Mutating a minibinder against a DUF3558 domain

The target was a DUF3558 domain-containing protein from Phytohabitans.

Target sequence: MCQLLDYVLIERIVGVKFDVAAAQKVDKTYTCAVQSMGAPRPDILLSVTVTTADAEVFQEELIPEGGAAVKGLGKAAYRQIRGAGGSAGPGVEVGWLTADARLIVLRYTFAAGQPRSAADALAPKLVELAKEINQTSV

Starting binder sequence: GKKISKSGALISAEVRKNPDDPNAWDVYDRVDYPNGDWEEIFIKGLKDKNKAKEIIKRAFGKFPNSISPENFKIVMELVMEELKKVN

The predicted pose of the binder on its target:
Amino acid sequence: MCQLLDYVLIERIVGVKFDVAAAQKVDKTYTCAVQSMGAPRPDILLSVTVTTADAEVFQEELIPEGGAAVKGLGKAAYRQIRGAGGSAGPGVEVGWLTADARLIVLRYTFAAGQPRSAADALAPKLVELAKEINQTSV
Amino acid sequence: GKKISKSGALISAEVRKNPDDPNAWDVYDRVDYPNGDWEEIFIKGLKDKNKAKEIIKRAFGKFPNSISPENFKIVMELVMEELKKVN
Repeated sequence: MCQLLDYVLIERIVGVKFDVAAAQKVDKTYTCAVQSMGAPRPDILLSVTVTTADAEVFQEELIPEGGAAVKGLGKAAYRQIRGAGGSAGPGVEVGWLTADARLIVLRYTFAAGQPRSAADALAPKLVELAKEINQTSV
Repeated sequence: GKKISKSGALISAEVRKNPDDPNAWDVYDRVDYPNGDWEEIFIKGLKDKNKAKEIIKRAFGKFPNSISPENFKIVMELVMEELKKVN
């Protein structure tokens, strides 16, 4: 089970109930993903990677195009609205650098056919979820 | 139960009654590789215990060799395909 992604916390903040999870550790990256049974979307992905990057490297090199800075989350953070693609709808990504040298990426992906405005509306909630995860993950 | 594969991976599987629904079952599957990598799946609330048991029986060894954020859907598709075969 994904220790950093609590189904109750997710439902409280994001308003979606999930009941299936998969996780892995490959090399220095821990990944967790959740979805509902029988529905590949929406889903949430969380990855945690041990990194040597500092806040300067993060802000200059690791923020994706179109990412906007987020205050009050780790040493440095961004949020990004992601466009729909393939069988997926739009999405929101929040990435941040923790005080203890981890890069964390949290992504929510909508089902195909959902409008970008749904992702825009979700963005502040996903930032709130990221802050809760950061408080419990150290 | 636990098993060790020919390649040395430790395979752990469990079906437990759901603590919130007396008619539902949870499935936990995990593979620990010799190099320290691992993969796991947790499925909550399956209504058919025999399907939960078949997921464990059929799903072990079908995890991708490496799961990344992009590959999560592959693992879930494999699990869902195994569920369709249990009738």

All structures and outcomes described here were computed, and none was measured in an experiment.

The first variant changed the binder's E to S at position 39 and F to W at position 72. E39, in strand 4, grazed target A23 and Q24, while F72, in helix 2, rested on target A22 and A33. Relative to the starting design, the pair made an equivalent predicted binder and was not kept. S39 met target Q24 and W72 also reached target A23, Q24 and C32, but binder K73 lost hydrogen bonds, perhaps offsetting the gain.

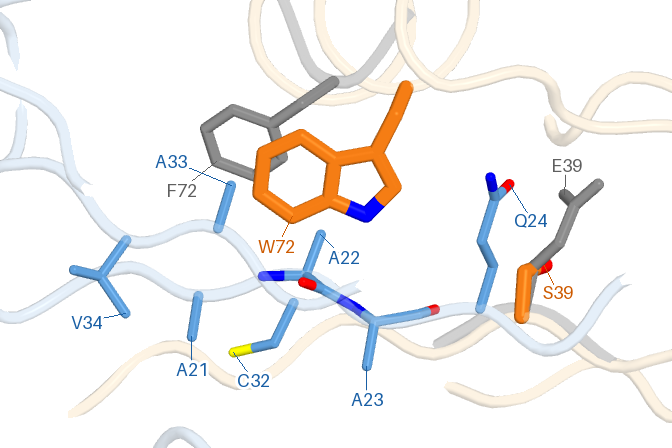
F72W and E39S near target A22, A23, Q24 and A33, with old side chains gray, new ones orange and target residues blue. Each close-up shows one of several predicted models, with close polar atoms joined by dashes; a bond that most other predictions lack is treated as absent in the text.

Next, F to W at position 72 was paired with L to F at position 46, where the strand's leucine touched target M37. Predicted association was disfavored relative to the running best, and the model could not place the binder reliably. The aromatic ring may have crowded M37, although neither mutation was tested alone.

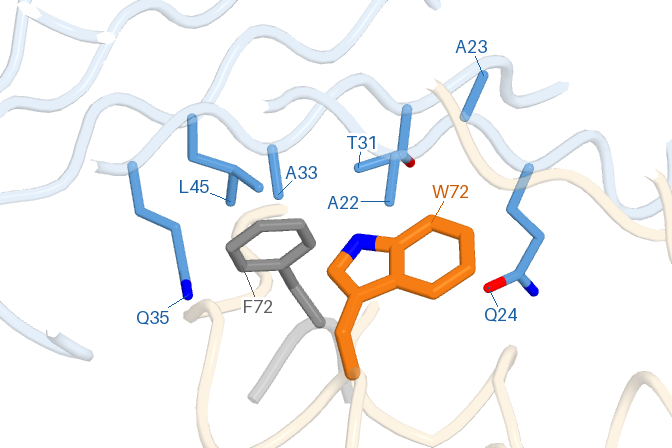
F72W near target A22, Q24 and A33.

K to V at position 44 replaced a strand residue that lay against target Y7 and D19 and shared a backbone hydrogen bond with D19. The predicted consequence for complex formation was a loss, with no dependable pose. Valine retains the backbone groups, so the likelier cause was losing lysine's long, charged side chain beside an aromatic and an acidic residue.

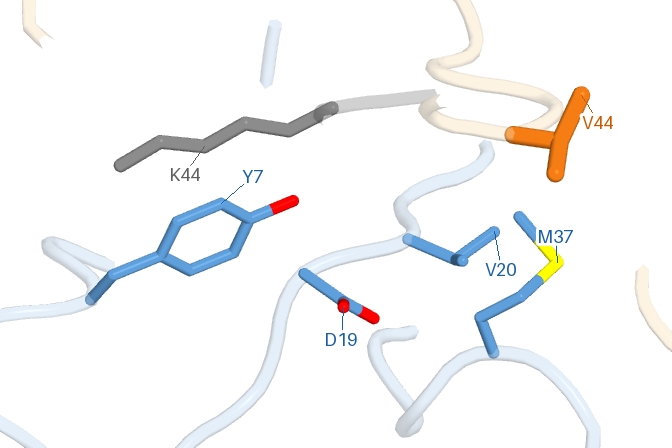
K44V, laid onto the earlier design's pose, near target Y7 and D19.

G to S at position 36 came with E to F at position 40. G36 brushed target K25, while E40 hydrogen-bonded to the backbone of target M1 and paired with target A23. The effect on modelled binding was detrimental, and the pose was again uncertain. Phenylalanine cannot replace glutamate's side-chain hydrogen bonding, but losing glycine's flexibility could also have mattered.

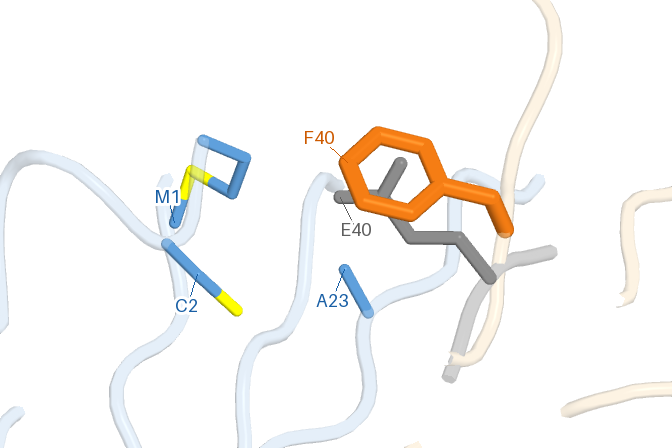
E40F near target M1, C2 and A23.

Another variant carried E to L at position 39, at the fringe of target A23 and Q24, and L to V at position 83, a helix position scarcely reaching target M37. Binding was expected to increase, and this became the running best. L39 remained peripheral, but V83 settled against M37, and binder I67 and P69 reached target V26. Improved nonpolar packing was a plausible cause.

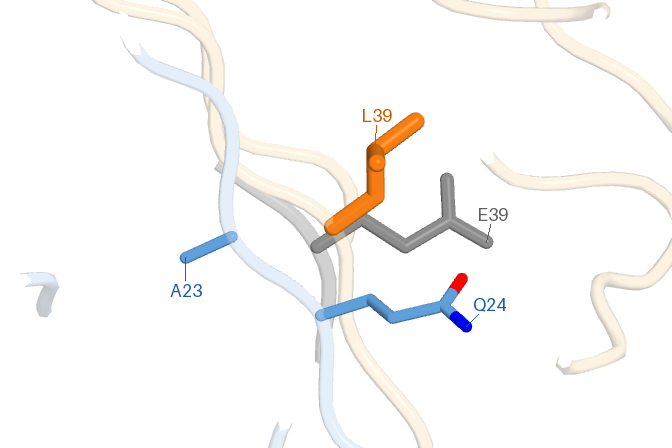
E39L near target A23 and Q24.

In helix 2, E to W at position 77 was combined with M to Q at position 80. E77 skimmed target R41, and M80 covered target V20 and M37. The result was an equivalent predicted binder, so the running best stood. W77 found no stable partner, while Q80 hydrogen-bonded to target Q35 and the backbone of target S36, G38 and A39. These bonds apparently only compensated for lost packing.

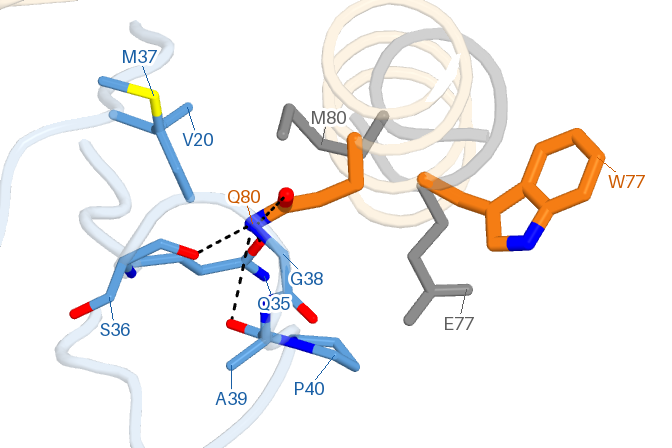
M80Q and E77W near target V20, Q35 and M37.

M to L at position 76 altered a helix residue lying on target A22, A33 and Q35. Predicted association was favored over the running best, and the mutation was carried forward. L76 kept only A22, while binder E40 regained packing on target A23. The more compact, less flexible leucine may have let the binder sit better on this alanine-rich surface.

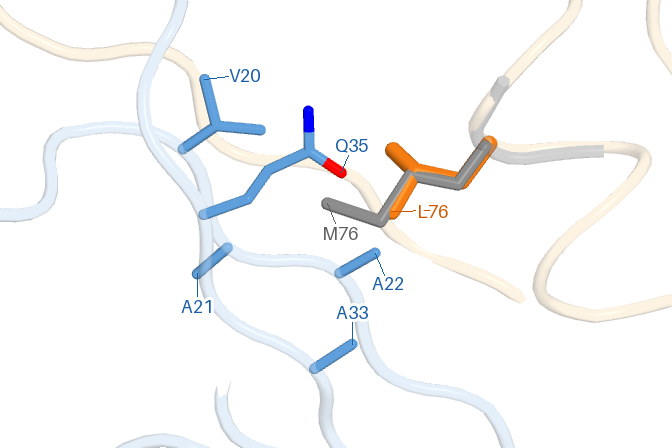
M76L near target A22, A33 and Q35.

Y to V at position 28, in strand 3 and without lasting target contact, accompanied M to K at position 80, over target V20 and M37. The predicted consequence was a large loss. K80 hydrogen-bonded to target Q35 and the backbone of S36 and A39, but left V20, and binder L46 came off target M37. Either the new charge or a change within the binder's fold could have been responsible.

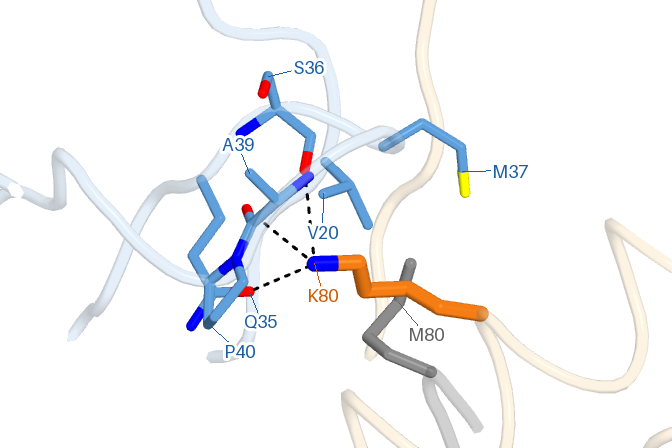
M80K near target V20, Q35 and M37.

The next variant combined K to S at position 6, F to G at position 42 and N to Q at position 87. K6 had no regular target partner, F42 paired through its backbone with target A21, and terminal N87 grazed target M37. The predicted effect was favorable, and all three were kept. Glycine preserved the backbone bond and the other contacts were unchanged, so they did not explain the gain.

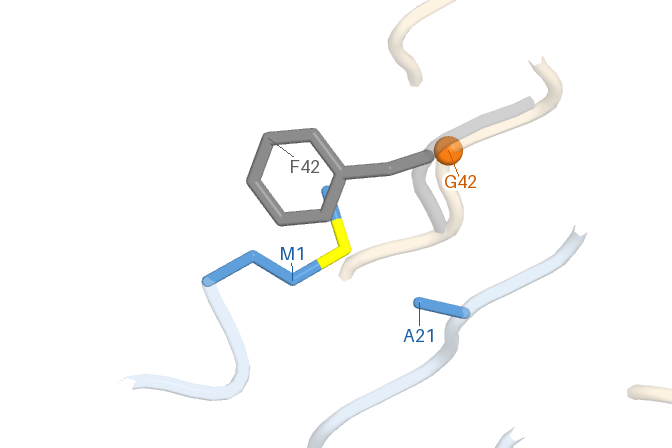
F42G near target M1 and A21.

L to I at position 46, F to S at position 72 and K to L at position 73 followed together. L46 touched target M37, and F72 by now spanned target A22 to Q24, T31 to A33 and L45. K73 formed a salt bridge with target D43, close to the like-charged R41. Binding was expected to decrease relative to the running best. I46 lost M37, L73 touched target L45, and S72 hydrogen-bonded to Q24, probably a poor exchange for the ring's broad coverage.

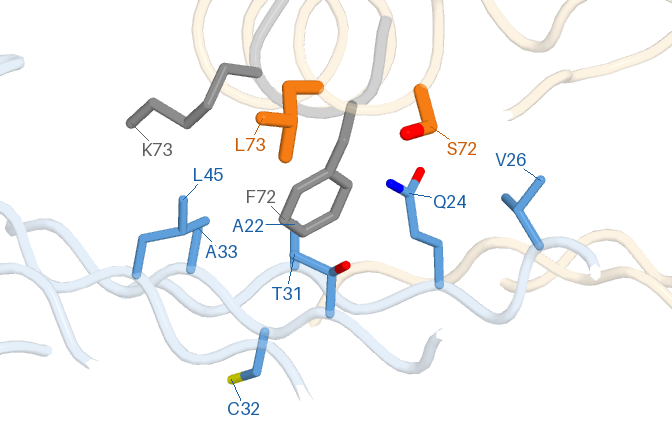
F72S and K73L near target Q24, A33 and L45.

K to E at position 53, in helix 1 with no steady target contact, was combined with F to S at position 72 and M to K at position 80, replacing both nonpolar contacts. Relative to the running best, this made a far poorer predicted binder. S72 held only a hydrogen bond to target T31, and K80 again left target V20. Both losses may have contributed.

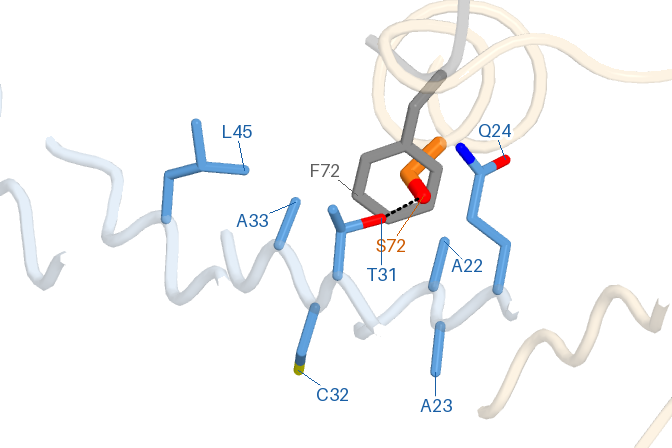
F72S near target A22, T31 and A33.

M to K at position 80 was then made alone, removing the methionine from target V20 and M37. Predicted association was strongly disfavored, so this mutation sufficed for a large loss. Lysine made its earlier hydrogen bonds, and binder L46 again left M37. Since neutral glutamine had been tolerated in a paired variant, the likely problem was placing a positive charge in a partly nonpolar site.

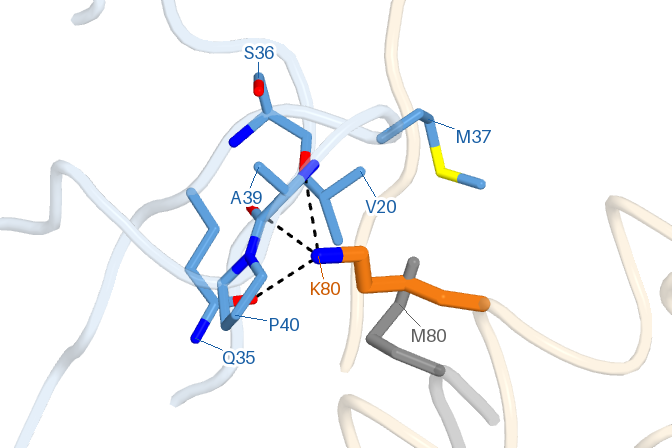
M80K near target V20, S36, M37 and A39.

E to T at position 14, in strand 2 and lacking a steady target partner, came with K to L at position 73, the residue near target R41, D43 and L45. The predicted consequence was a gain, giving a new running best. L73 kept L45 without the salt bridge, and binder L76 reached target Q35. Relief of repulsion from R41 may have helped, though T14's share was unknown.

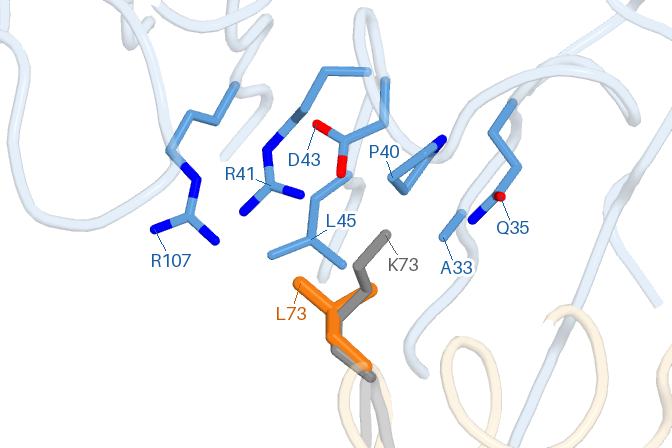
K73L near target R41, D43 and L45.

G to F at position 42 and L to M at position 76 restored starting residues, alongside K to S at position 57. G42 paired with target A21, L76 touched target A22 and Q35, and K57 made no lasting contact. The predicted effect was strongly detrimental. F42 and M76 both added packing, but binder L39 left target Q24 and F72 left target L45. The extra bulk may have disturbed the neighboring fit.

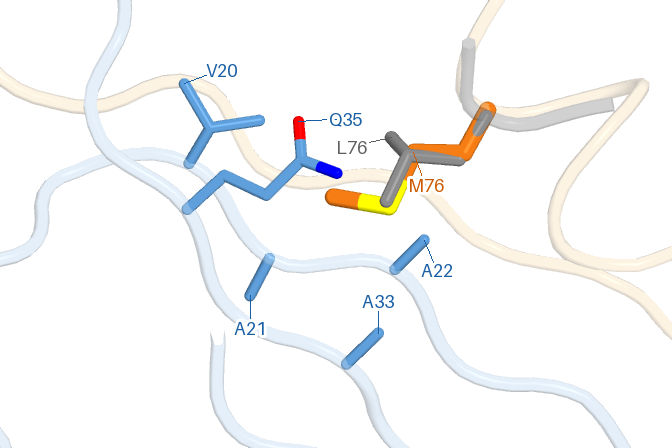
L76M near target V20, A21, A22 and Q35.

L to K at position 39, E to D at position 54 and Q to N at position 87 came next. L39 lay on target Q24, Q87 now touched target M37, and E54 had no stable partner. Binding was expected to stay level with the running best, which was retained. K39 only brushed the target and N87 lost contact, suggesting that these edge positions were forgiving.

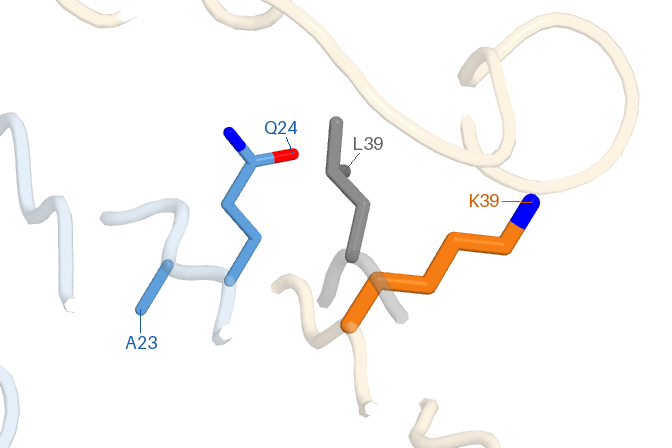
L39K near target A23 and Q24.

D to N at position 37 joined F to W at position 72 and L to Q at position 76. D37 touched target V26 and bonded to the backbone of target D27, while F72 and L76 flanked target A22. Relative to the running best, the result was a much poorer predicted binder. N37 kept those contacts, W72 lost target T31, C32 and L45, and Q76 hydrogen-bonded to target Q35. Reduced coverage and a polar group in the nonpolar center were plausible causes.

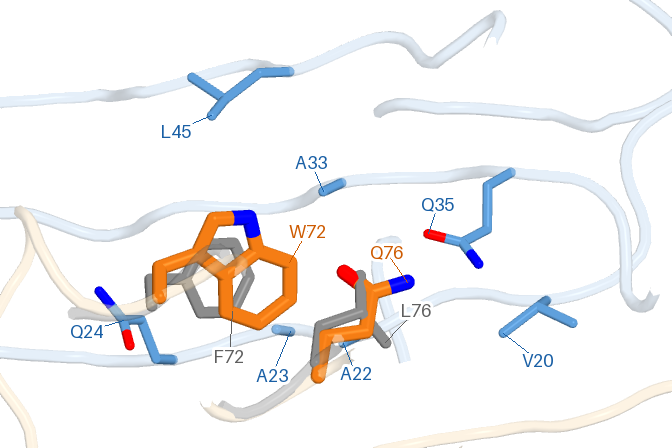
F72W and L76Q near target A22, A33 and Q35.

I to L at position 67 changed a loop residue resting on target Q24 and V26. Predicted association was disfavored relative to the running best. L67 kept V26 but lost Q24, suggesting that isoleucine's branching fitted better.

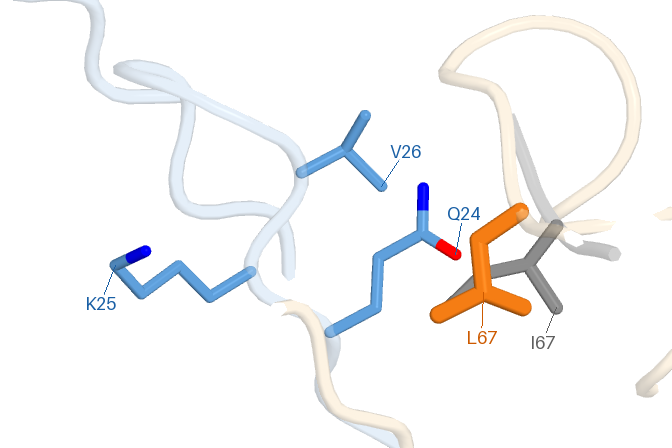
I67L near target Q24, K25 and V26.

The best design overall was the variant that introduced T14 and L73, which also carried S6, L39, G42, L76, V83 and Q87. It was predicted to bind far better than the start, with a confidently modelled interface.

Final binder sequence: GKKISSSGALISATVRKNPDDPNAWDVYDRVDYPNGDWLEIGIKGLKDKNKAKEIIKRAFGKFPNSISPENFLIVLELVMEEVKKVQ

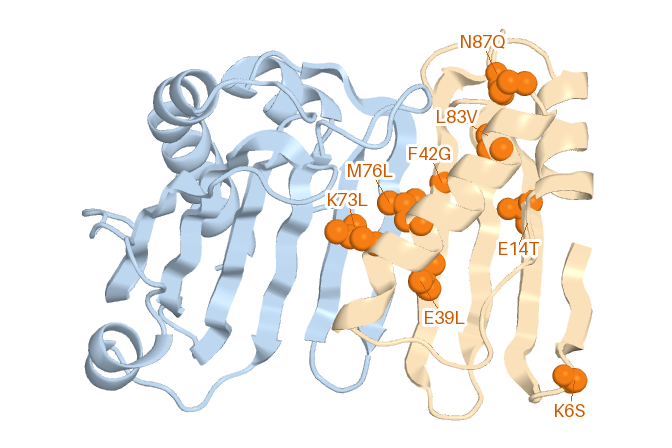
The final complex, with the target pale blue, the binder pale orange and side chains that differ from the start as orange spheres.

The predictions favored a binder strand paired with the target's backbone, with binder W38, E40, G42 and K44 bonding to target K25, A23, A21 and D19. Along that strand, they favored keeping the aromatic W38, the long charged K44 beside target Y7, and L46 against target M37. Beside the strand, they favored a nonpolar surface: I67 on target Q24 and V26, F72 across the patch around target A22 and A33, L73 on target L45, a compact L76 on A22, and uncharged M80 over target V20 and M37.

The clearest mutations to avoid were lysine at binder position 80, valine at 44 and leucine at 67, each unfavorable on its own in the predictions. Serine at 72, glutamine at 76 and phenylalanine at 40 or 46 were suspect, but appeared only alongside other mutations. Overall, the predictions favored well-fitted nonpolar side chains over added bulk or extra hydrogen bonds.